The target was aspartate kinase from Pseudomonadota.

Target sequence: MEPAAASSLAVNRDQAKVSVLGVPSQPGLASHILGTMARAHIEADVVVQNTGKDGKTDLSFTVRRNDSARTVELLRVQVLPALGARDVVADTGVCKISIAGTGTHSQVGTASKLFGALREDGIQAQMVSTAEACTSVLIDETQLAQALHTLYRAFGLDPQPAQAAGTTSEMRHNSGIGNVTEWPKVLPC

Starting minibinder: PTHFNFPFKDGSAANIIVDGNELIVTFIDATEKQKERQKKPAKEYQKELEKEVGESFEIIYVDSN

This is the structural model for those sequences.
Amino acid sequence: MEPAAASSLAVNRDQAKVSVLGVPSQPGLASHILGTMARAHIEADVVVQNTGKDGKTDLSFTVRRNDSARTVELLRVQVLPALGARDVVADTGVCKISIAGTGTHSQVGTASKLFGALREDGIQAQMVSTAEACTSVLIDETQLAQALHTLYRAFGLDPQPAQAAGTTSEMRHNSGIGNVTEWPKVLPC
Amino acid sequence: PTHFNFPFKDGSAANIIVDGNELIVTFIDATEKQKERQKKPAKEYQKELEKEVGESFEIIYVDSN
Repeated sequence: MEPAAASSLAVNRDQAKVSVLGVPSQPGLASHILGTMARAHIEADVVVQNTGKDGKTDLSFTVRRNDSARTVELLRVQVLPALGARDVVADTGVCKISIAGTGTHSQVGTASKLFGALREDGIQAQMVSTAEACTSVLIDETQLAQALHTLYRAFGLDPQPAQAAGTTSEMRHNSGIGNVTEWPKVLPC
Repeated sequence: PTHFNFPFKDGSAANIIVDGNELIVTFIDATEKQKERQKKPAKEYQKELEKEVGESFEIIYVDSN
């Protein structure tokens, strides 16, 4: 197979989804919540906001798993009373898969293709985010192997190209050529 | 439901929720002018999703400001 424009998939198992539920919709709620976390030196990733018919907003984002408990406690203490939110919950049973280096694909096209492939195979994409360099999806960790197989096929990559080889350079292409598109050991997205 | 977040260069973002065959679009940190400009990309998302999934979707806009 000719190398696809997309270079490879990156997996981050060190993710927990945190959700601030039932915030009365108001300007700046995301900035307030994320700002509170930033002052506590908690790094947030994938961020999604959803407003329901009742005028309540849920804000979901990911943090490192070892930040999960202190994020929930921080937000319950400082954010629930300040914004009138209903609850803060966490789910550590998730994984993030990212695809970068799509130089010939739009971010919309990449996100849509990723979603469609996962949906066809019965894999629930919980959150999909496009950042400057990457498209990322959050899925149930128990479906990780299936999701990787699905996405490697959908994007024309070699299925499981060296995961079993135990190389620590899986964030780079397994042919020994690293991804040239901002996919070092730390993902830009 | 699946939640998509797409940031734009002007600091605003669109959140798209796919629930069954509905695309619920929420504009985040967007002025009325920015929301109007963002409807075209939102419709492009609808078309791309319909292409990849093989099903029709209905788009619904919701304000979050």

All structures and effects on binding were computed with a model rather than measured.

## Variant 1: Y45->F

Y45, in the binder's helix, lay against V108 in a helix of the target. With Y45->F, computed binding went up sharply, and this variant became the parent, the design on which further mutations were made. F45 kept the contact with V108 and also reached the target's S112. Only a hydroxyl had been removed, so the ring probably settled more easily against the target helix without a polar tip to accommodate.

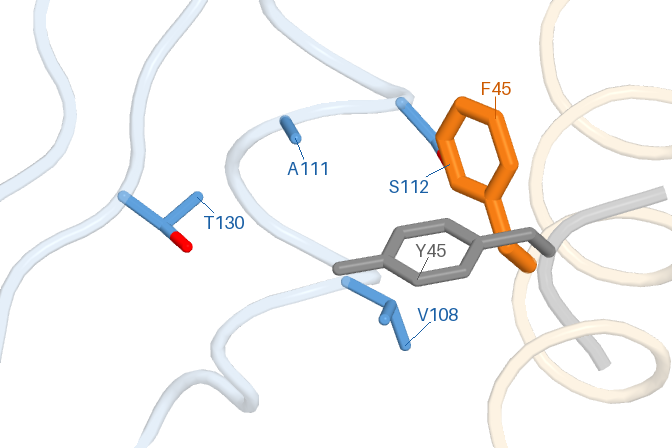
Y45->F, with the old side chain in gray, the new one in orange, and target residues V108, A111, S112 and T130 in blue. Throughout, dashed lines are the polar contacts of just the one model drawn; the text goes by what most predictions agree on, which may be fewer bonds.

## Variant 2: F4->Y

F4, on the binder's first strand, sat among the target's A111, F115 and V128. Computed binding went down steeply with F4->Y, and the parent was kept. Y4 still touched A111 and V128 but traded F115 for T130. The binder's F6 also lost A111, and its V53 lost F115. This nonpolar patch likely had neither room nor a good partner for a hydroxyl.

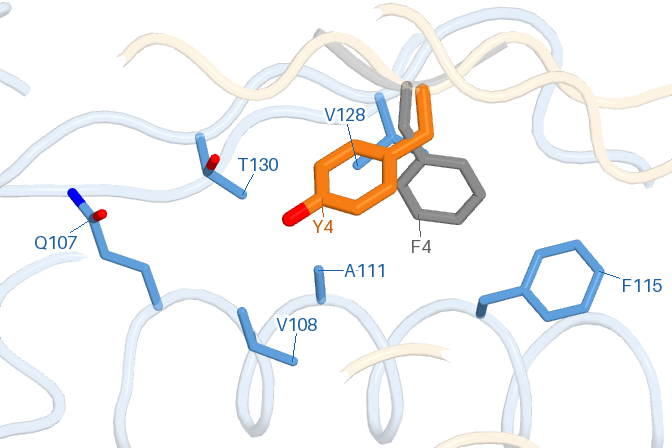
F4->Y among target residues A111, F115, V128 and T130.

## Variant 3: N5->T

The binder's N5 formed backbone-to-backbone hydrogen bonds with V128 and T130 on a target strand. N5->T left computed binding essentially unchanged and was not adopted. The backbone of T5 still bonded to both residues, and the threonine touched the target's S129. Elsewhere, the binder's N15 gained a hydrogen bond to the backbone of Q49, while its F45 lost S112. Strand pairing uses main-chain atoms, which may explain why the side chain mattered little.

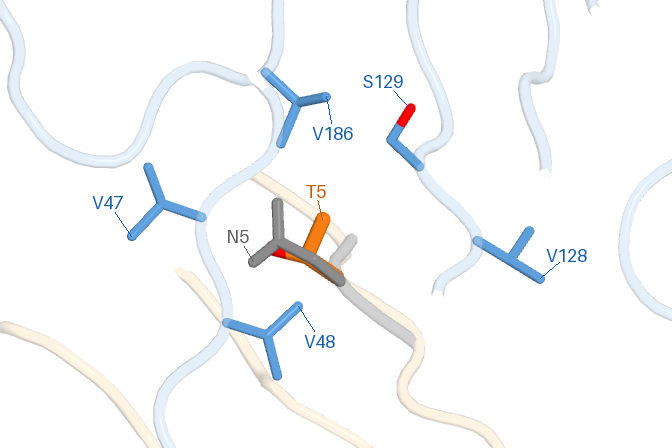
N5->T beside target residues V47, V48, V128 and S129.

## Variant 4: F57->Q

F57, in a binder loop, only grazed the target's R119. F57->Q sent computed binding far down, so F57 stayed. The variant could not be placed reliably on the target, and the loss of so faint a contact does not explain that. One possibility is that the phenylalanine supported the binder's own hydrophobic core, a role that polar glutamine would fill poorly.

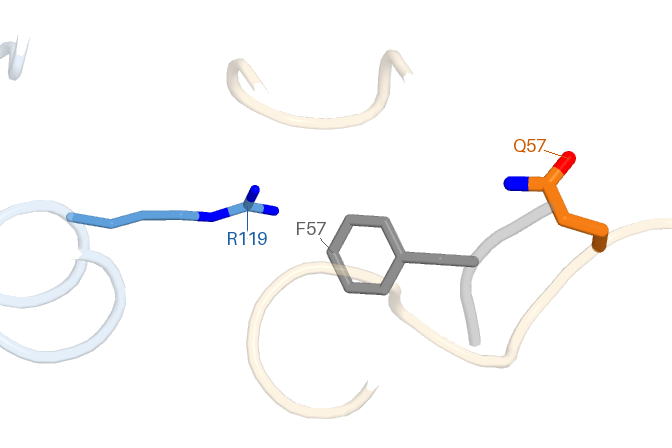
F57->Q near the target's R119, with the variant laid onto the parent's pose.

## Variant 5: G20->Y

In the parent, the binder's loop residue G20 made only marginal contact with the target's R119. Computed binding went up with G20->Y, which was carried forward alongside Y45->F. The backbone of Y20 formed a hydrogen bond to R119, as that of G20 had in the starting design, and the neighbouring binder residue N21 gained one too. Replacing flexible glycine may have steadied the loop in a shape suited to the arginine.

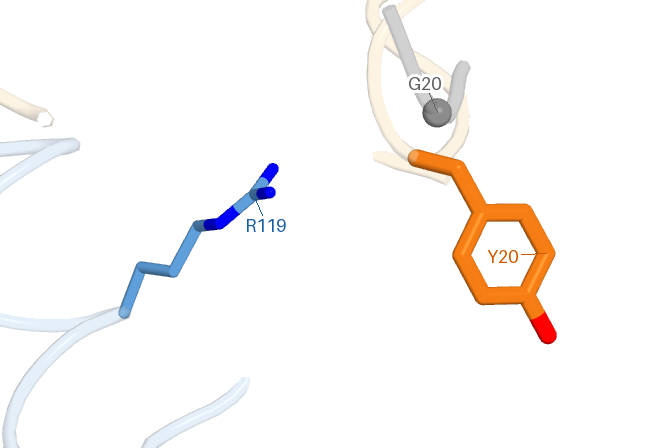
G20->Y next to the target's R119.

## Variant 6: F45->S

The binder's F45 rested on the target's V108 and S112. After F45->S, computed binding went down by a wide margin, and the mutation was dropped. No trustworthy bound arrangement emerged. Serine is small and polar, and probably could not cover the surface that the ring had covered. Together, the three residues tried here suggest a preference for a large side chain that is entirely nonpolar.

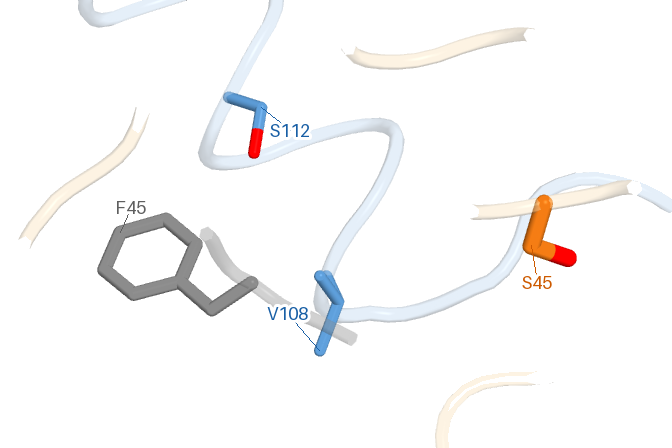
F45->S with target residues V108 and S112, the variant laid onto the parent's pose.

## Variant 7: T2->K

T2, on the binder's first strand, touched the target's F115 and A125 and hydrogen-bonded to Q124 and the backbone of A125. T2->K drove computed binding down heavily, leaving the parent in place. The variant's position on the target was too uncertain for contacts to be read. Threonine offers a methyl group and a hydroxyl close to the main chain, and a long, charged lysine presumably could not reproduce that compact fit.

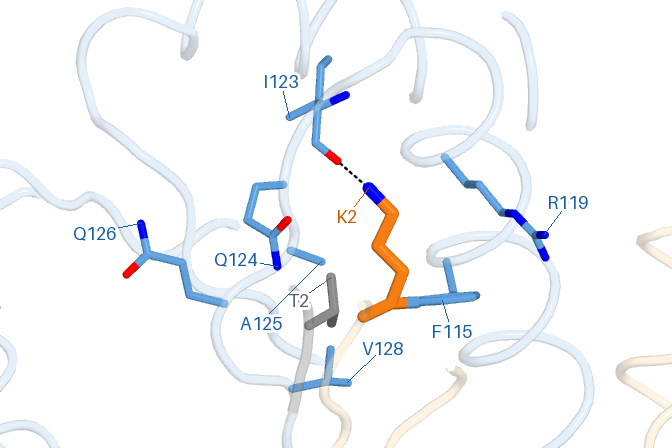
T2->K among target residues F115, Q124, A125 and Q126.

## Variant 8: H3->S

The binder's H3 lay against the target's V48 and N50, hydrogen-bonded to N50, and paired its backbone with those of Q126 and V128. Computed binding held about level with H3->S, and the parent was retained. S3 no longer packed against N50 but preserved the hydrogen bond to it, the V48 contact and the backbone pairing. The histidine ring therefore seemed dispensable as long as the strands stayed paired.

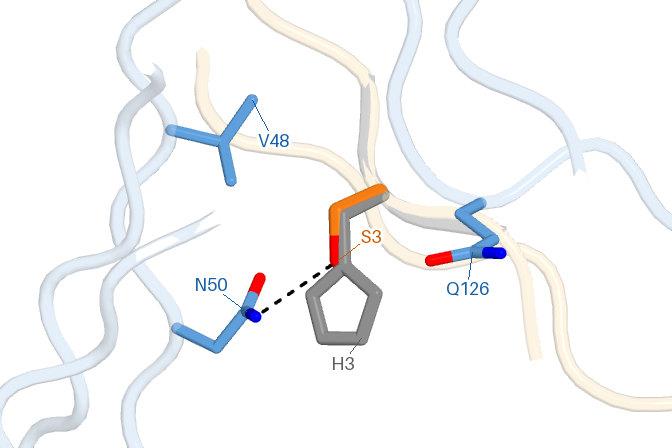
H3->S beside target residues V48, N50 and Q126.

## Variant 9: N5->T

N5->T was tried again, now on the parent carrying Y20, where the binder's N5 still paired with the backbone of the target's V128 and T130. Once more computed binding hardly moved, and N5 remained. T5 made the same backbone hydrogen bonds as the asparagine. A similar result on two parents supports the inference that this position contributed mainly through its main chain.

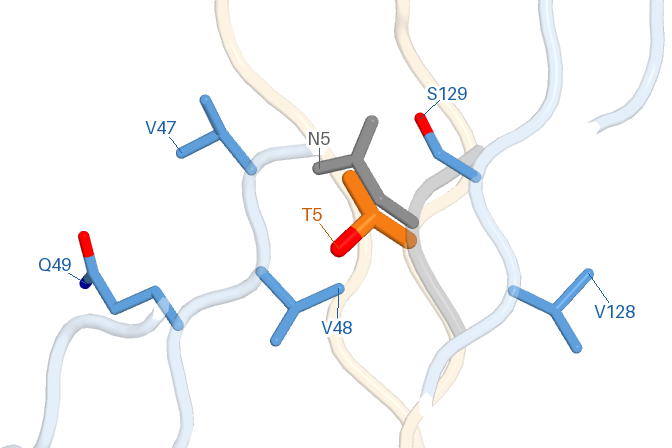
N5->T near target residues V47, V48, Q49, V128 and S129.

## Variant 10: P1->I

P1, at the binder's N-terminus, made a hydrogen bond from its backbone to the target's Q124. With P1->I, computed binding went down, and proline was kept. I1 preserved that bond, but the adjacent T2 lost its own hydrogen bond to Q124. The rigid proline ring may have helped to position the threonine, an example of how a mutation can act through a neighbour.

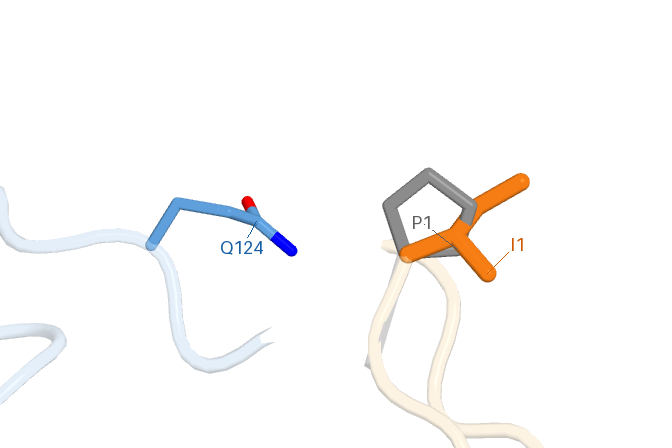
P1->I next to the target's Q124.

## Variant 11: E52->D

E52, in the binder's helix, leaned on the target's S112 and K113. Shortening it through E52->D brought computed binding down greatly, and the variant was set aside. It gave no dependable model of the complex. Both residues are negatively charged, so charge alone was evidently not enough. Glutamate's extra methylene may have supplied the necessary reach, and aspartate is also less favorable within a helix.

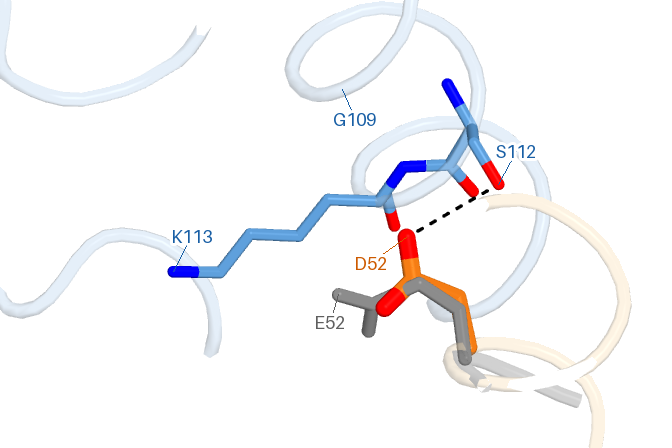
E52->D facing target residues G109, S112 and K113.

## Variant 12: L49->F

L49, on the same binder helix, fitted against the target's S112 and F115. Computed binding went a long way down with L49->F, so leucine stayed. F49 touched the same residues, but the binder shifted on the target. Its F6 lost V108 and A111, and its Y20 lost the bond to R119, while new contacts joined its N15 to V48 and its D29 to S31. The ring was probably too bulky for this space and displaced other parts of the interface.

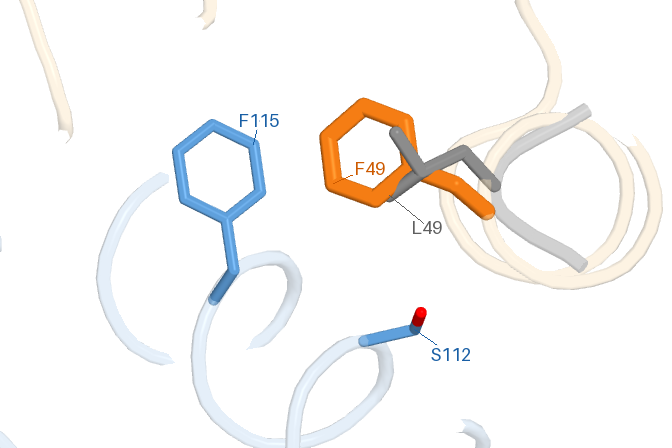
L49->F against target residues S112 and F115, with the parent laid onto the new pose.

## Variant 13: I28->V

In the parent, the binder's loop residue I28 touched the target's T51. I28->V made no appreciable difference to computed binding and was not carried forward. V28 lay against the target's Q49 instead, and the binder's S64 picked up a contact with T51. This part of the interface appeared able to rearrange around a slightly smaller side chain at little cost.

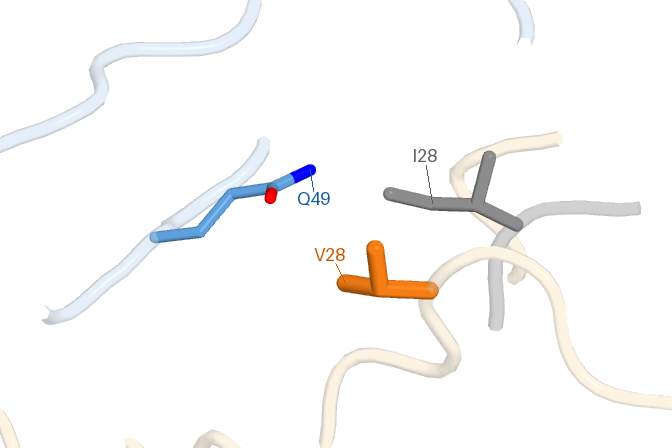
I28->V near the target's Q49, with the parent laid onto the new pose.

## Variant 14: H3->L

H3->L put a nonpolar side chain in place of the binder histidine that touched the target's V48 and hydrogen-bonded to N50. Computed binding stayed about where it was, and H3 was retained. L3 gave up N50, contacted the target's V48 and M127, and maintained the backbone pairing with Q126 and V128. The binder's S64 also met T51. Histidine, serine and leucine differ widely, so their similar outcomes point to the shared backbone bonds as the main contribution.

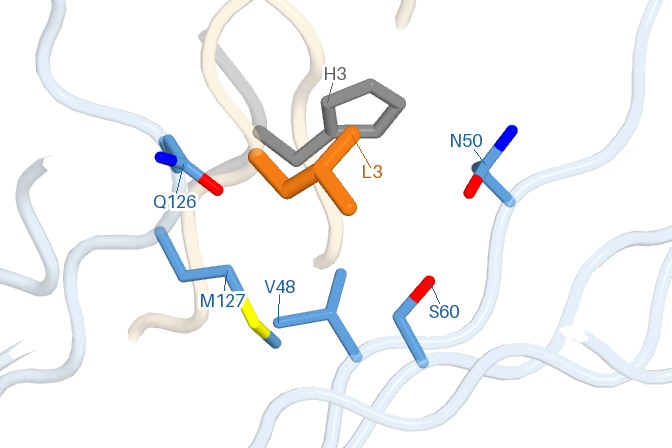
H3->L among target residues V48, N50, Q126 and M127.

## Variant 15: I17->T

I17, on the binder's second strand, pressed against the target's N50. Computed binding went up with I17->T, and the variant became the new parent. T17 scarcely reached N50, so added contacts do not account for the gain. Perhaps a smaller, more polar residue was a better neighbour for the asparagine's amide than a hydrophobic isoleucine had been.

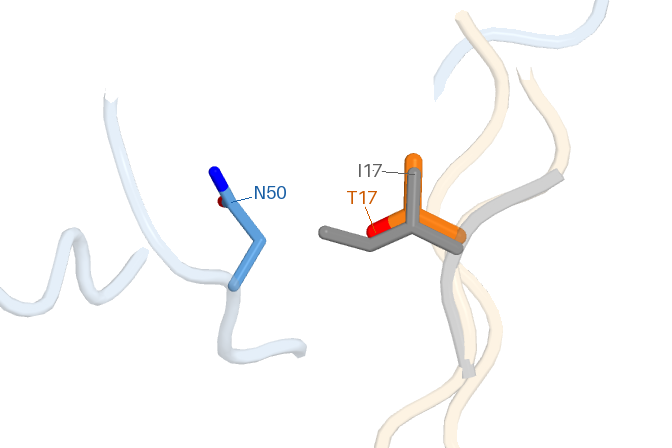
I17->T beside the target's N50.

## Variant 16: Y20->Q

The binder's Y20 held the target's R119 through a backbone hydrogen bond. With Y20->Q, computed binding was much the same, and tyrosine was kept. Q20 made the same backbone bond. The earlier gain at this position therefore probably owed little to the aromatic ring and more to the replacement of glycine with a residue that restricts the backbone.

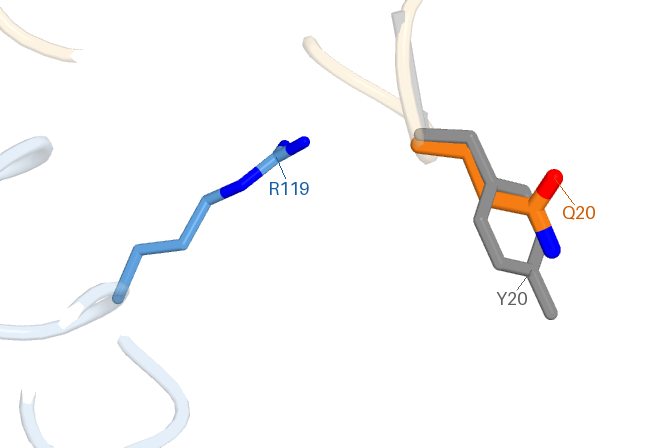
Y20->Q next to the target's R119.

## What the predictions favor

The best design overall carried Y45->F/G20->Y/I17->T, and its computed binding was far above that of the start, with a confidently predicted interface.

Final sequence: PTHFNFPFKDGSAANITVDYNELIVTFIDATEKQKERQKKPAKEFQKELEKEVGESFEIIYVDSN

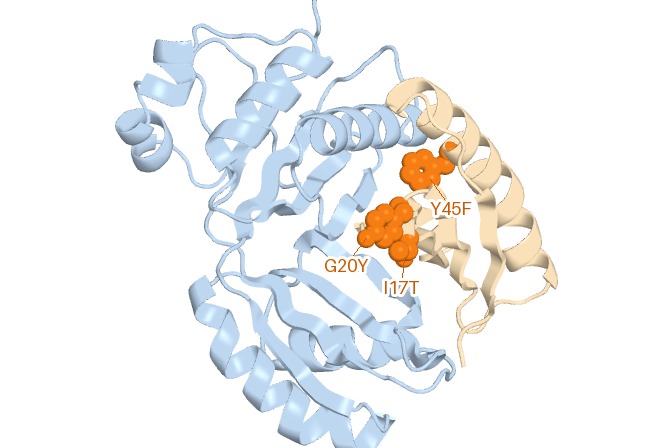
The whole final complex, with the target in pale blue, the binder in pale orange, and the side chains changed by Y45->F/G20->Y/I17->T as orange spheres.

The predictions favor a binder that pairs a strand with the target's Q126 to T130 and covers the target helix from V108 to R119. On that binder strand, positions 3 and 5 supply backbone hydrogen bonds and tolerated every side chain tried. Their neighbours were more selective, preferring proline at 1, a compact, hydrogen-bonding threonine at 2, and phenylalanine at 4 against the target's A111, F115 and V128.

On the binder's helix, the predictions favor a nonpolar ring at 45 against V108 and S112, a leucine-sized residue at 49 against F115, and the full length of glutamate at 52 beside K113. Elsewhere in the binder, they favor tyrosine or glutamine over glycine at 20, threonine over isoleucine at 17, and keeping F57 despite its minimal contact with the target. Either isoleucine or valine served at 28.

For predicted binding, the changes to avoid are a hydroxyl on the ring at 4 or 45, serine at 45, aromatic bulk at 49, a shorter acid at 52, lysine at 2, glutamine at 57 and, less severely, isoleucine at 1.